The target is a DinB family protein from Bacillales, possibly a single domain of it.

Target sequence: MYELKLIETYKTDLEKYSVEQLRYSPAVEAWSISQVYDHVIVVAHEYLDQVDTCATLKTKQKSGKTDFGEQLFKRGSFPAIKIKLPDELNAPPSNIDSKEFLQNRLTELSERMKILRETAAESNREYKIKHGGFGWLNAQEWYDLIGMHFRHHTRQIEETNKSNRSE

Starting minibinder, 89 residues: MRAVLDSPSAVERFRERAKEILPEDQEFADAFADILEKYFRKIEEDPNSGVRIYVTLDGNNLPVEIEIIYFSPIVEPLLRDLRQFLRPF

Computed backbone of the complex, before any changes:
């Protein structure tokens, strides 16, 4: 399963960073690698919560994705845009987690994704929860966002690694 | 220079400026504008609410500050919609 391979890559790469590299912010408003890890894990669990919710629905939804949502799923990837979220919408991701703690969180996420993969695949495609920007998504679509989101932030980690490179 | 989106007309001007950026950024800008326009129109439909929304953009046309005056059920979902839309980026 491709998404689980992404998580294994994150776990393998995590062991390669020094604590200094993990916590390094390349600019005042830029995330460290630790913050990117925290962010992708938190958002993945939020998407899995929606997978669970879709599985409990009893009423079919005929409405579909927004135009942006349709393009997103057609491409299978987020556009290469980075946003600093206004404070009113979110606290910044954690930059104090140990490697061991991040490893444990990635393992927990991977196990939850394995459990909910069947739920997502077997859920009625007309049972949907509305995403504020992407429109009405069924369980499989909420699940598929996780891999897209990990790939999106992989680009950000690669850019941070270029700034953080040393001989 | 920051710009402020506070009305459907401000959103329309934002869409026009966004046409001069990369295609992926245009898709994002249109989707962002759609969310805001929805809530600005809801505010216009309930003029007694007193609700006002101000979204401040940076020089790259990305949101950096959001202020809502007089929270109400009309616009309460705006914060959820924006958080869901913006947060993964």
């Amino acid at each position: 399963m491709y998404e689980l391979k992404l998580i294994e890559t994150y776990k393998t790469d995590l062991e390669k960073y020094s604590v200094e590299q993990l916590r390094y912010s390349p600019a005042v408003e830029a995330w460290s690698i630790s913050q990117v890890y925290d962010h992708v894990i938190v958002v993945a669990h939020e998407y899995l919560d929606q997978v669970d919710t879709c599985a409990t629905l009893k009423t079919k939804q005929k409405s579909g994705k927004t135009d942006f949502g349709e393009q997103l799923f057609k491409r299978g990837s987020f556009p290469a845009i980075k946003i600093k979220l206004p404070d009113e919408l979110n606290a910044p991701p954690s930059n104090i987690d140990s490697k061991e703690f991040l490893q444990n969180r990635l393992t927990e996420l991977s196990e939850r994704m394995k459990i909910l993969r069947e739920t997502a695949a077997e859920s009625n495609r007309e049972y949907k929860i509305k995403h504020g920007g992407f429109g009405w998504l069924n369980a499989q679509e909420w699940y598929d966002l996780i891999g897209m989101h990990f790939r999106h932030h992989t680009r950000q980690i690669e850019e941070t690694n270029k700034s953080n490179r040393s001989e | 220079m920051r710009a402020v989106l506070d009305s459907p007309s401000a959103v329309e001007r934002f869409r026009e400026r966004a046409k001069e950026i990369l295609p992926e950024d245009q898709e994002f800008a249109d989707a962002f504008a759609d969310i805001l326009e929805k809530y600005f129109r809801k505010i216009e439909e309930d003029p007694n609410s007193g609700v006002r929304i101000y979204v401040t953009l940076d020089g790259n046309n990305l949101p950096v500050e959001i202020e809502i005056i007089y929270f109400s059920p009309i616009v309460e979902p705006l914060l959820r919609d924006l958080r869901q839309f913006l947060r993964p980026f």

The target's site includes a largely hydrophobic loop from F78 to N90, a stretch from K130 to F134, and helices bearing E46, F68, R75 and several histidines. All structures and outcomes here are computed predictions, not measurements.

Each round mutates the parent, the best design so far. Residues below are the binder's unless marked as the target's.

Q: L86 touches target L85, and F89 nestles among target F68, F78, P79, I81 and I83. What do L86->A and F89->A do to affinity?

A: They lower predicted affinity sharply, leaving no reliable pose. Lost hydrophobic bulk is the likely cause, though neither mutation is isolated.

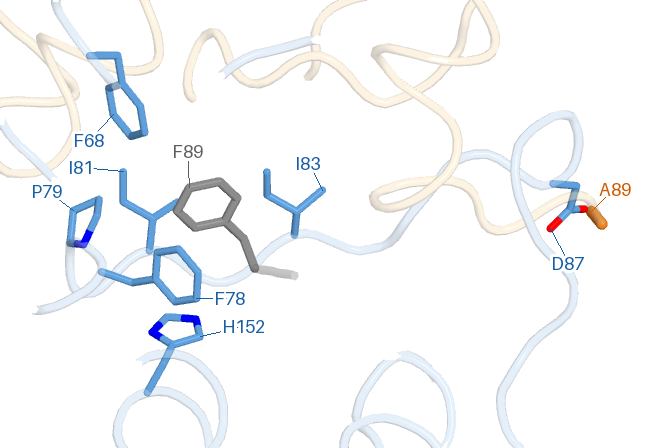
F89->A near target F68, F78 and I83, with the old side chain gray, the new orange and target residues blue. Here and below, any dashes link polar atoms that lie close in one sampled model; the discussion ignores those that don't recur across predictions.

Q: E24 has no steady contact, and D25 rests on target I81. Do the loop mutations E24->Q and D25->P make the binder less effective?

A: No, it is predicted to be about equally effective, and the parent stays. P25 keeps the contact and Q24 only grazes target I81, suggesting neither charge is essential here.

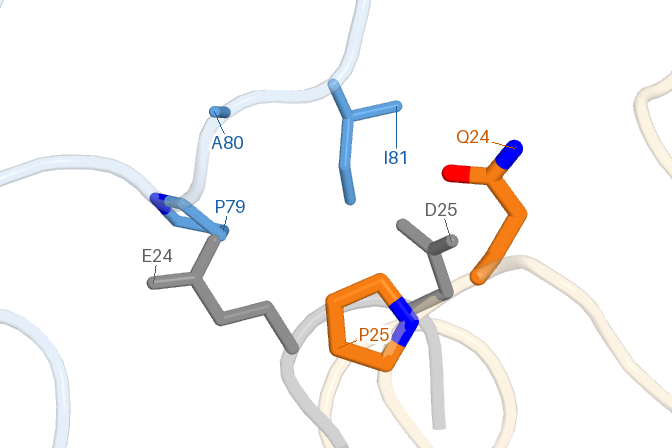
E24->Q and D25->P beside target P79, A80 and I81.

Q: Strand residue L62 brushes target K82. Does L62->M leave the target bound more firmly than the parent does?

A: No, far less firmly in the prediction, with no dependable pose. So slight a contact does not explain the loss.

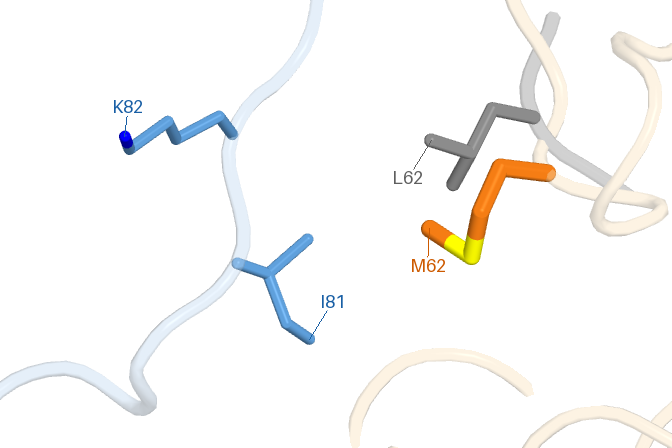
L62->M beside target I81 and K82.

Q: Strand residue I66 lies against target P86 and L89. Would I66->Y disrupt binding?

A: Yes, modelled binding suffers. Y66 trades target L89 for target I83, and salt bridges to target R75 and E46 disappear. The larger ring may unsettle the fit.

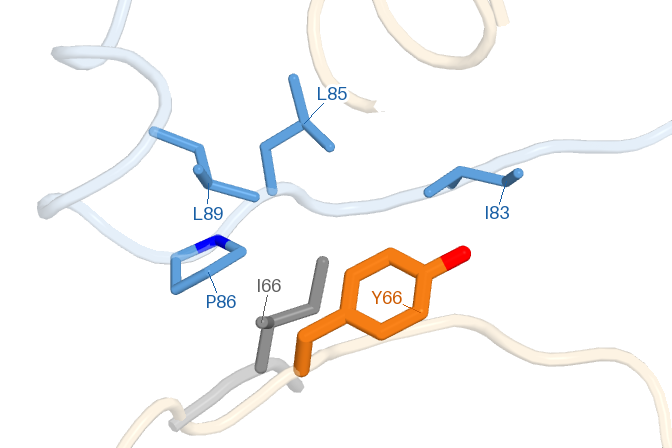
I66->Y among target I83, P86 and L89.

Q: D81 touches target G132, while P88 meets target F78 and H149. Are D81->L and P88->S expected to enhance or reduce affinity?

A: Expected to do neither, so the parent stays. L81 still meets target G132, but S88 keeps only a backbone hydrogen bond to target H149. The pose shifts, and new contacts, including a salt bridge from D25 to target R75, may compensate.

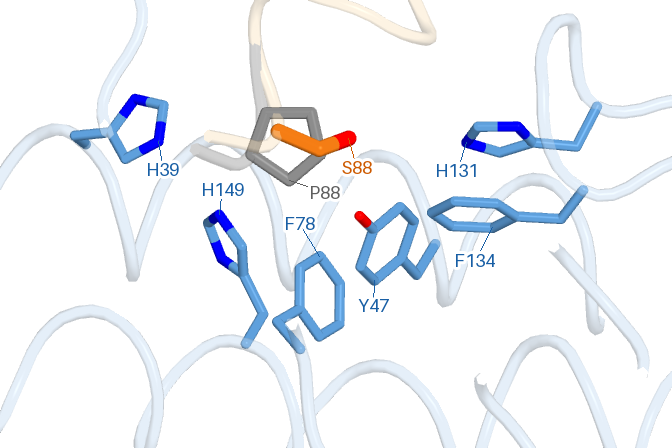
P88->S near target F78 and H149.

Q: In the binder's helices, F28 contacts target I81 and I83, D81 target G132, and L86 target L85. Are F28->M, D81->S and L86->F likely to harm binding?

A: Yes, they are predicted to be very harmful, and no credible pose emerges. Reshaping two hydrophobic contacts may spoil the fit, but no single mutation can be blamed.

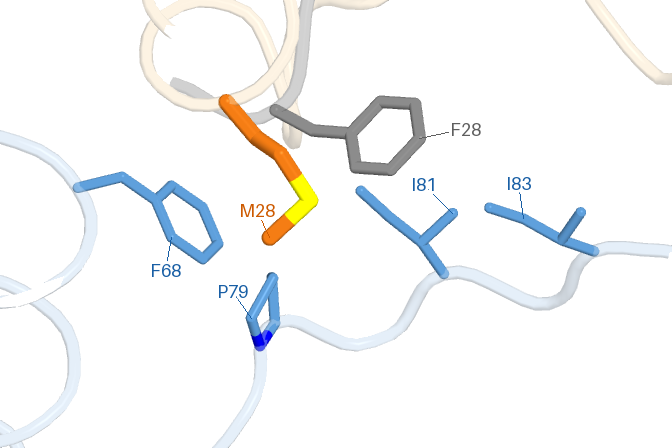
F28->M near target F68, I81 and I83.

Q: F28 and L86 together cover target I81, I83 and L85. What do F28->D and L86->H do to affinity?

A: They greatly lower computed affinity, and the binder's placement becomes uncertain. Charged or polar groups probably suit this greasy loop poorly, since burying them costs their hydration.

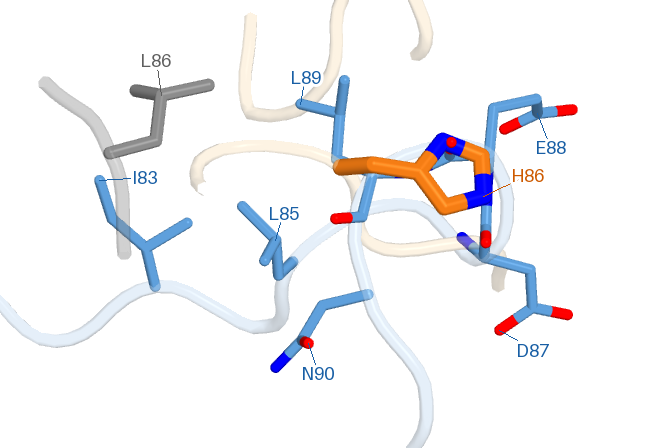
L86->H near target I83, L85 and L89.

Q: Loop residue N60 has no steady target contact. Does N60->L render the binder less effective?

A: No, it is predicted to be more effective and becomes the parent. L60 only skims target A80 and K82, but V64 gains a backbone hydrogen bond with target K84, and R87 bonds to target N90. Better backbone pairing may outweigh losses such as E27's salt bridge to target R75.

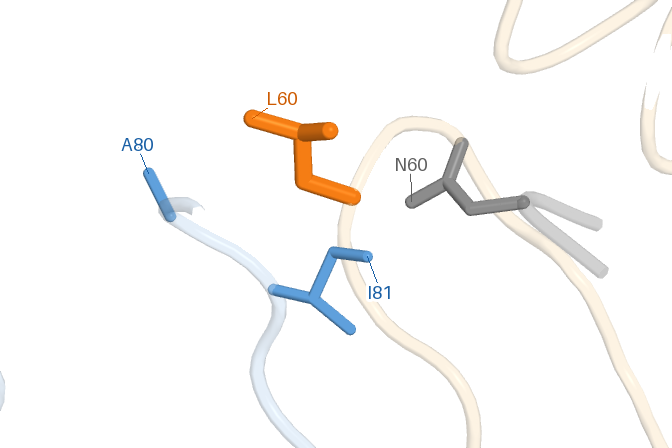
N60->L beside target A80 and I81.

Q: F85, in the third helix, sits against target F68, G133 and F134. Does F85->N leave the target more firmly bound?

A: No, much less firmly by prediction, with no trustworthy pose. A small polar amide presumably cannot replace the ring in this aromatic patch.

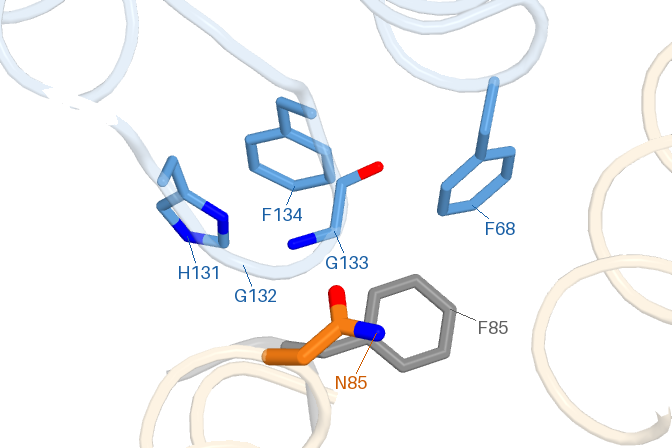
F85->N near target F68, G133 and F134.

Q: In the same helix, D81 meets target G132, and L82 now lacks a steady contact. Would D81->Y and L82->I disrupt binding?

A: Yes, predicted binding weakens. Y81 still meets target G132 and I82 gains no contact, while P88 loses its packing against target H149. Beta-branched isoleucine may suit the helix less well, but the cause is unclear.

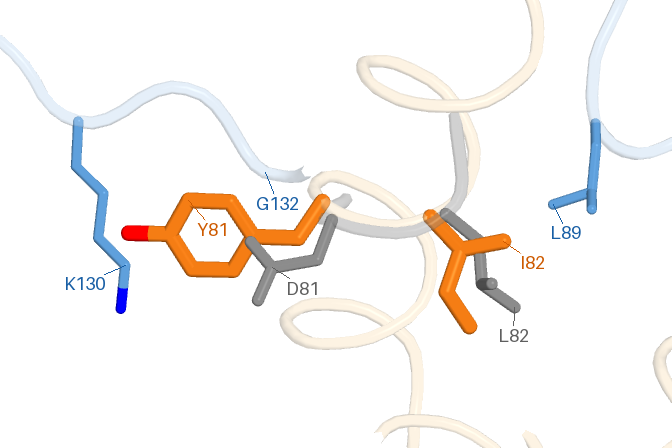
D81->Y and L82->I near target L89, K130 and G132.

Q: Terminal F89 fills the pocket lined by target F68, F78, P79, I81 and I83. Is F89->Y expected to enhance or reduce affinity?

A: Expected to do neither, so F89 stays. Y89 loses target F68 and I81 but keeps the rest, and a new backbone bond from L62 to target K84 may offset that.

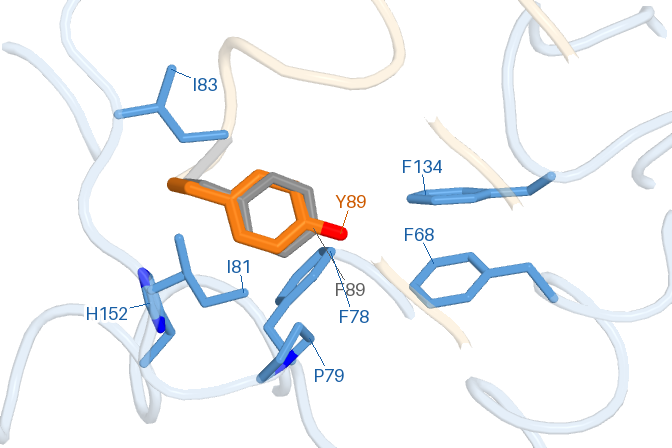
F89->Y among target F78, P79, I83 and H152.

Q: L79 touches target L89, while R87 forms a salt bridge with target E46 and bonds to target N90. Are L79->I and R87->E likely to be harmful?

A: Yes, harm to binding is predicted. I79 keeps its contact, while E87 touches target V43 and sits near target E46. Repulsion replacing attraction is a plausible cause, though not isolated.

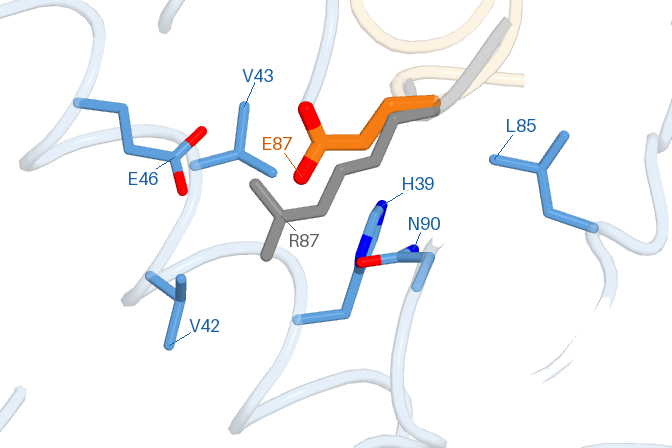
R87->E near target V43, E46 and N90.

Q: Strand residue E65 lightly touches target P86. What does E65->G do to affinity?

A: It lowers predicted affinity. G65 merely brushes target K84, so contacts explain little, but flexible glycine may loosen the strand.

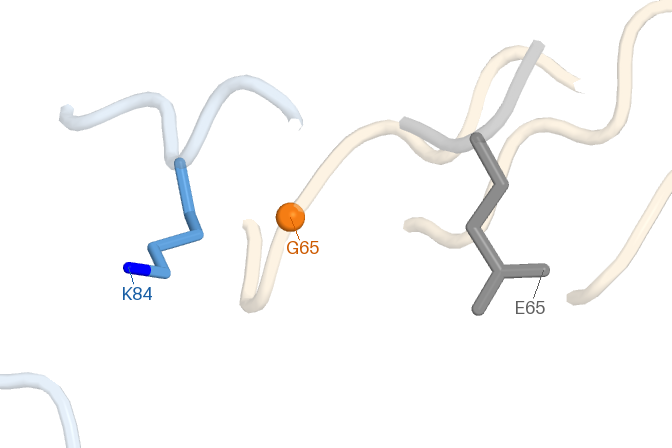
E65->G beside target K84.

Q: E27, in the second helix, grazes target F68 and Q71, and strand residue P63 grazes target K84. Do E27->K and P63->N make the binder less effective?

A: No, more effective as modelled, and both are carried forward. K27 lies against target D67, F68 and Q71, while N63 meets target K84, whose backbone now bonds with L62's. Lysine may suit the nearby acid, and removing proline may ease strand pairing.

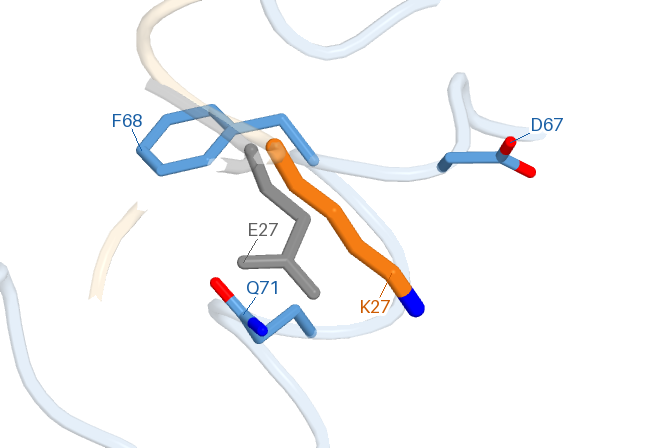
E27->K beside target D67, F68 and Q71.

Q: L79 rests on target L89, and F89 occupies its hydrophobic pocket. Do L79->H and F89->Y leave the target more firmly bound?

A: No, predicted binding is far weaker. H79 still touches target L89, Y89 again loses target F68 and I81, and F85 loses target F134. Since F89->Y was neutral in an earlier parent, suspicion falls on the polar histidine or the combination.

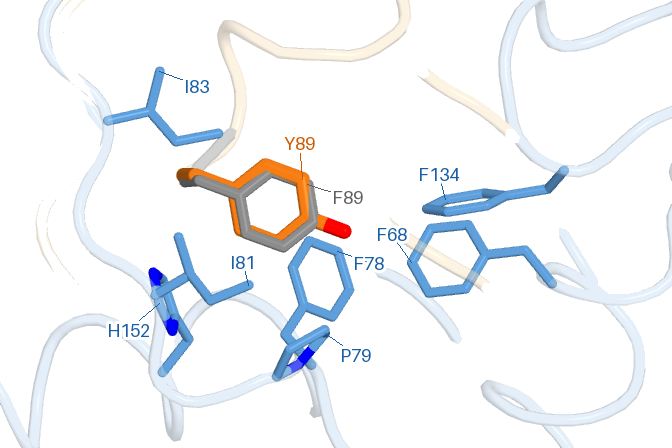
F89->Y near target F68, F78, I83 and F134.

Q: D25 contacts target R75 and I81, A31 touches target F68, and L62 meets target I83 and pairs with the backbone of target K82 and K84. Would D25->E, A31->Q and L62->M disrupt binding?

A: No, they enhance predicted binding, and all three are kept. E25 adds target P79 and Q31 adds target T66 and G133, so longer reach may help. M62 keeps leucine's contacts. Its damage in round 3 apparently depends on context, perhaps because the strand was not yet paired.

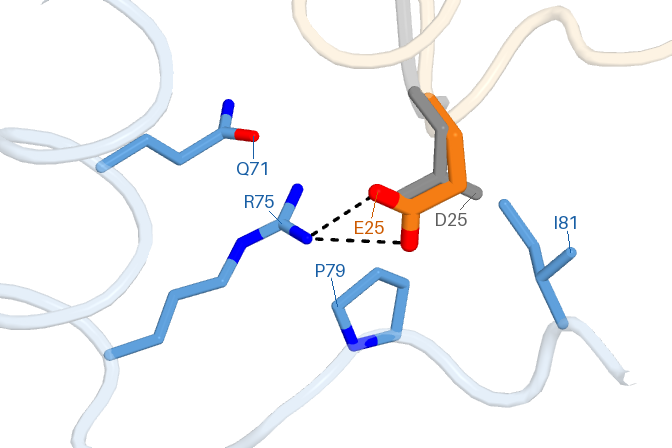
D25->E near target R75, P79 and I81.

Q: Q31 contacts target T66, F68 and G133, and L79 contacts target L89. Are Q31->Y and L79->Q expected to enhance or reduce affinity?

A: Expected to reduce it greatly. Y31 bonds to the backbone of target G132 but loses target F68, and D81 loses target G132. Q79 sets a polar group against target L89. Either crowding or polarity could be responsible.

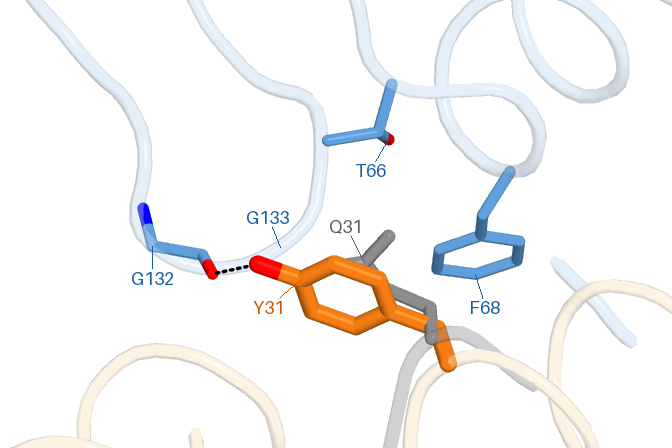
Q31->Y near target T66, F68, G132 and G133.

The best design comes from round 16 and is predicted to bind far better than the start. It carries D25->E, E27->K, A31->Q, N60->L, L62->M and P63->N.

Final sequence: MRAVLDSPSAVERFRERAKEILPEEQKFADQFADILEKYFRKIEEDPNSGVRIYVTLDGLNMNVEIEIIYFSPIVEPLLRDLRQFLRPF

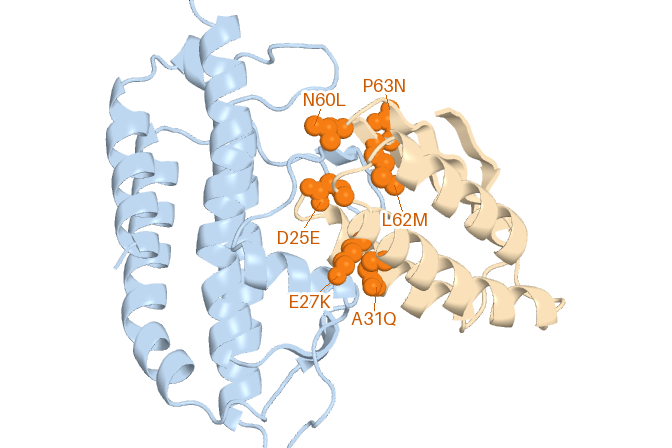
The final complex, with the target pale blue, the binder pale orange and side chains that differ from the start as orange spheres.

The predictions favor a hydrophobic center: F28, F85, L86 and F89 against target F68, F78, I81, I83, L85 and F134, with aliphatic I66 and L79 on target L89. They also favor leucine at 60 and a strand whose backbone pairs with target K82 and K84. At the rim, the favored designs place positive R87 and K27 near target E46 and D67, acidic E25 by target R75, and Q31 against target T66, although these were only tested alongside other mutations.

The predictions argue against shrinking the central side chains or making them polar, and against tyrosine at 66 or glycine at 65. Less certainly, they disfavor a polar residue at 79 and a negative charge facing target E46.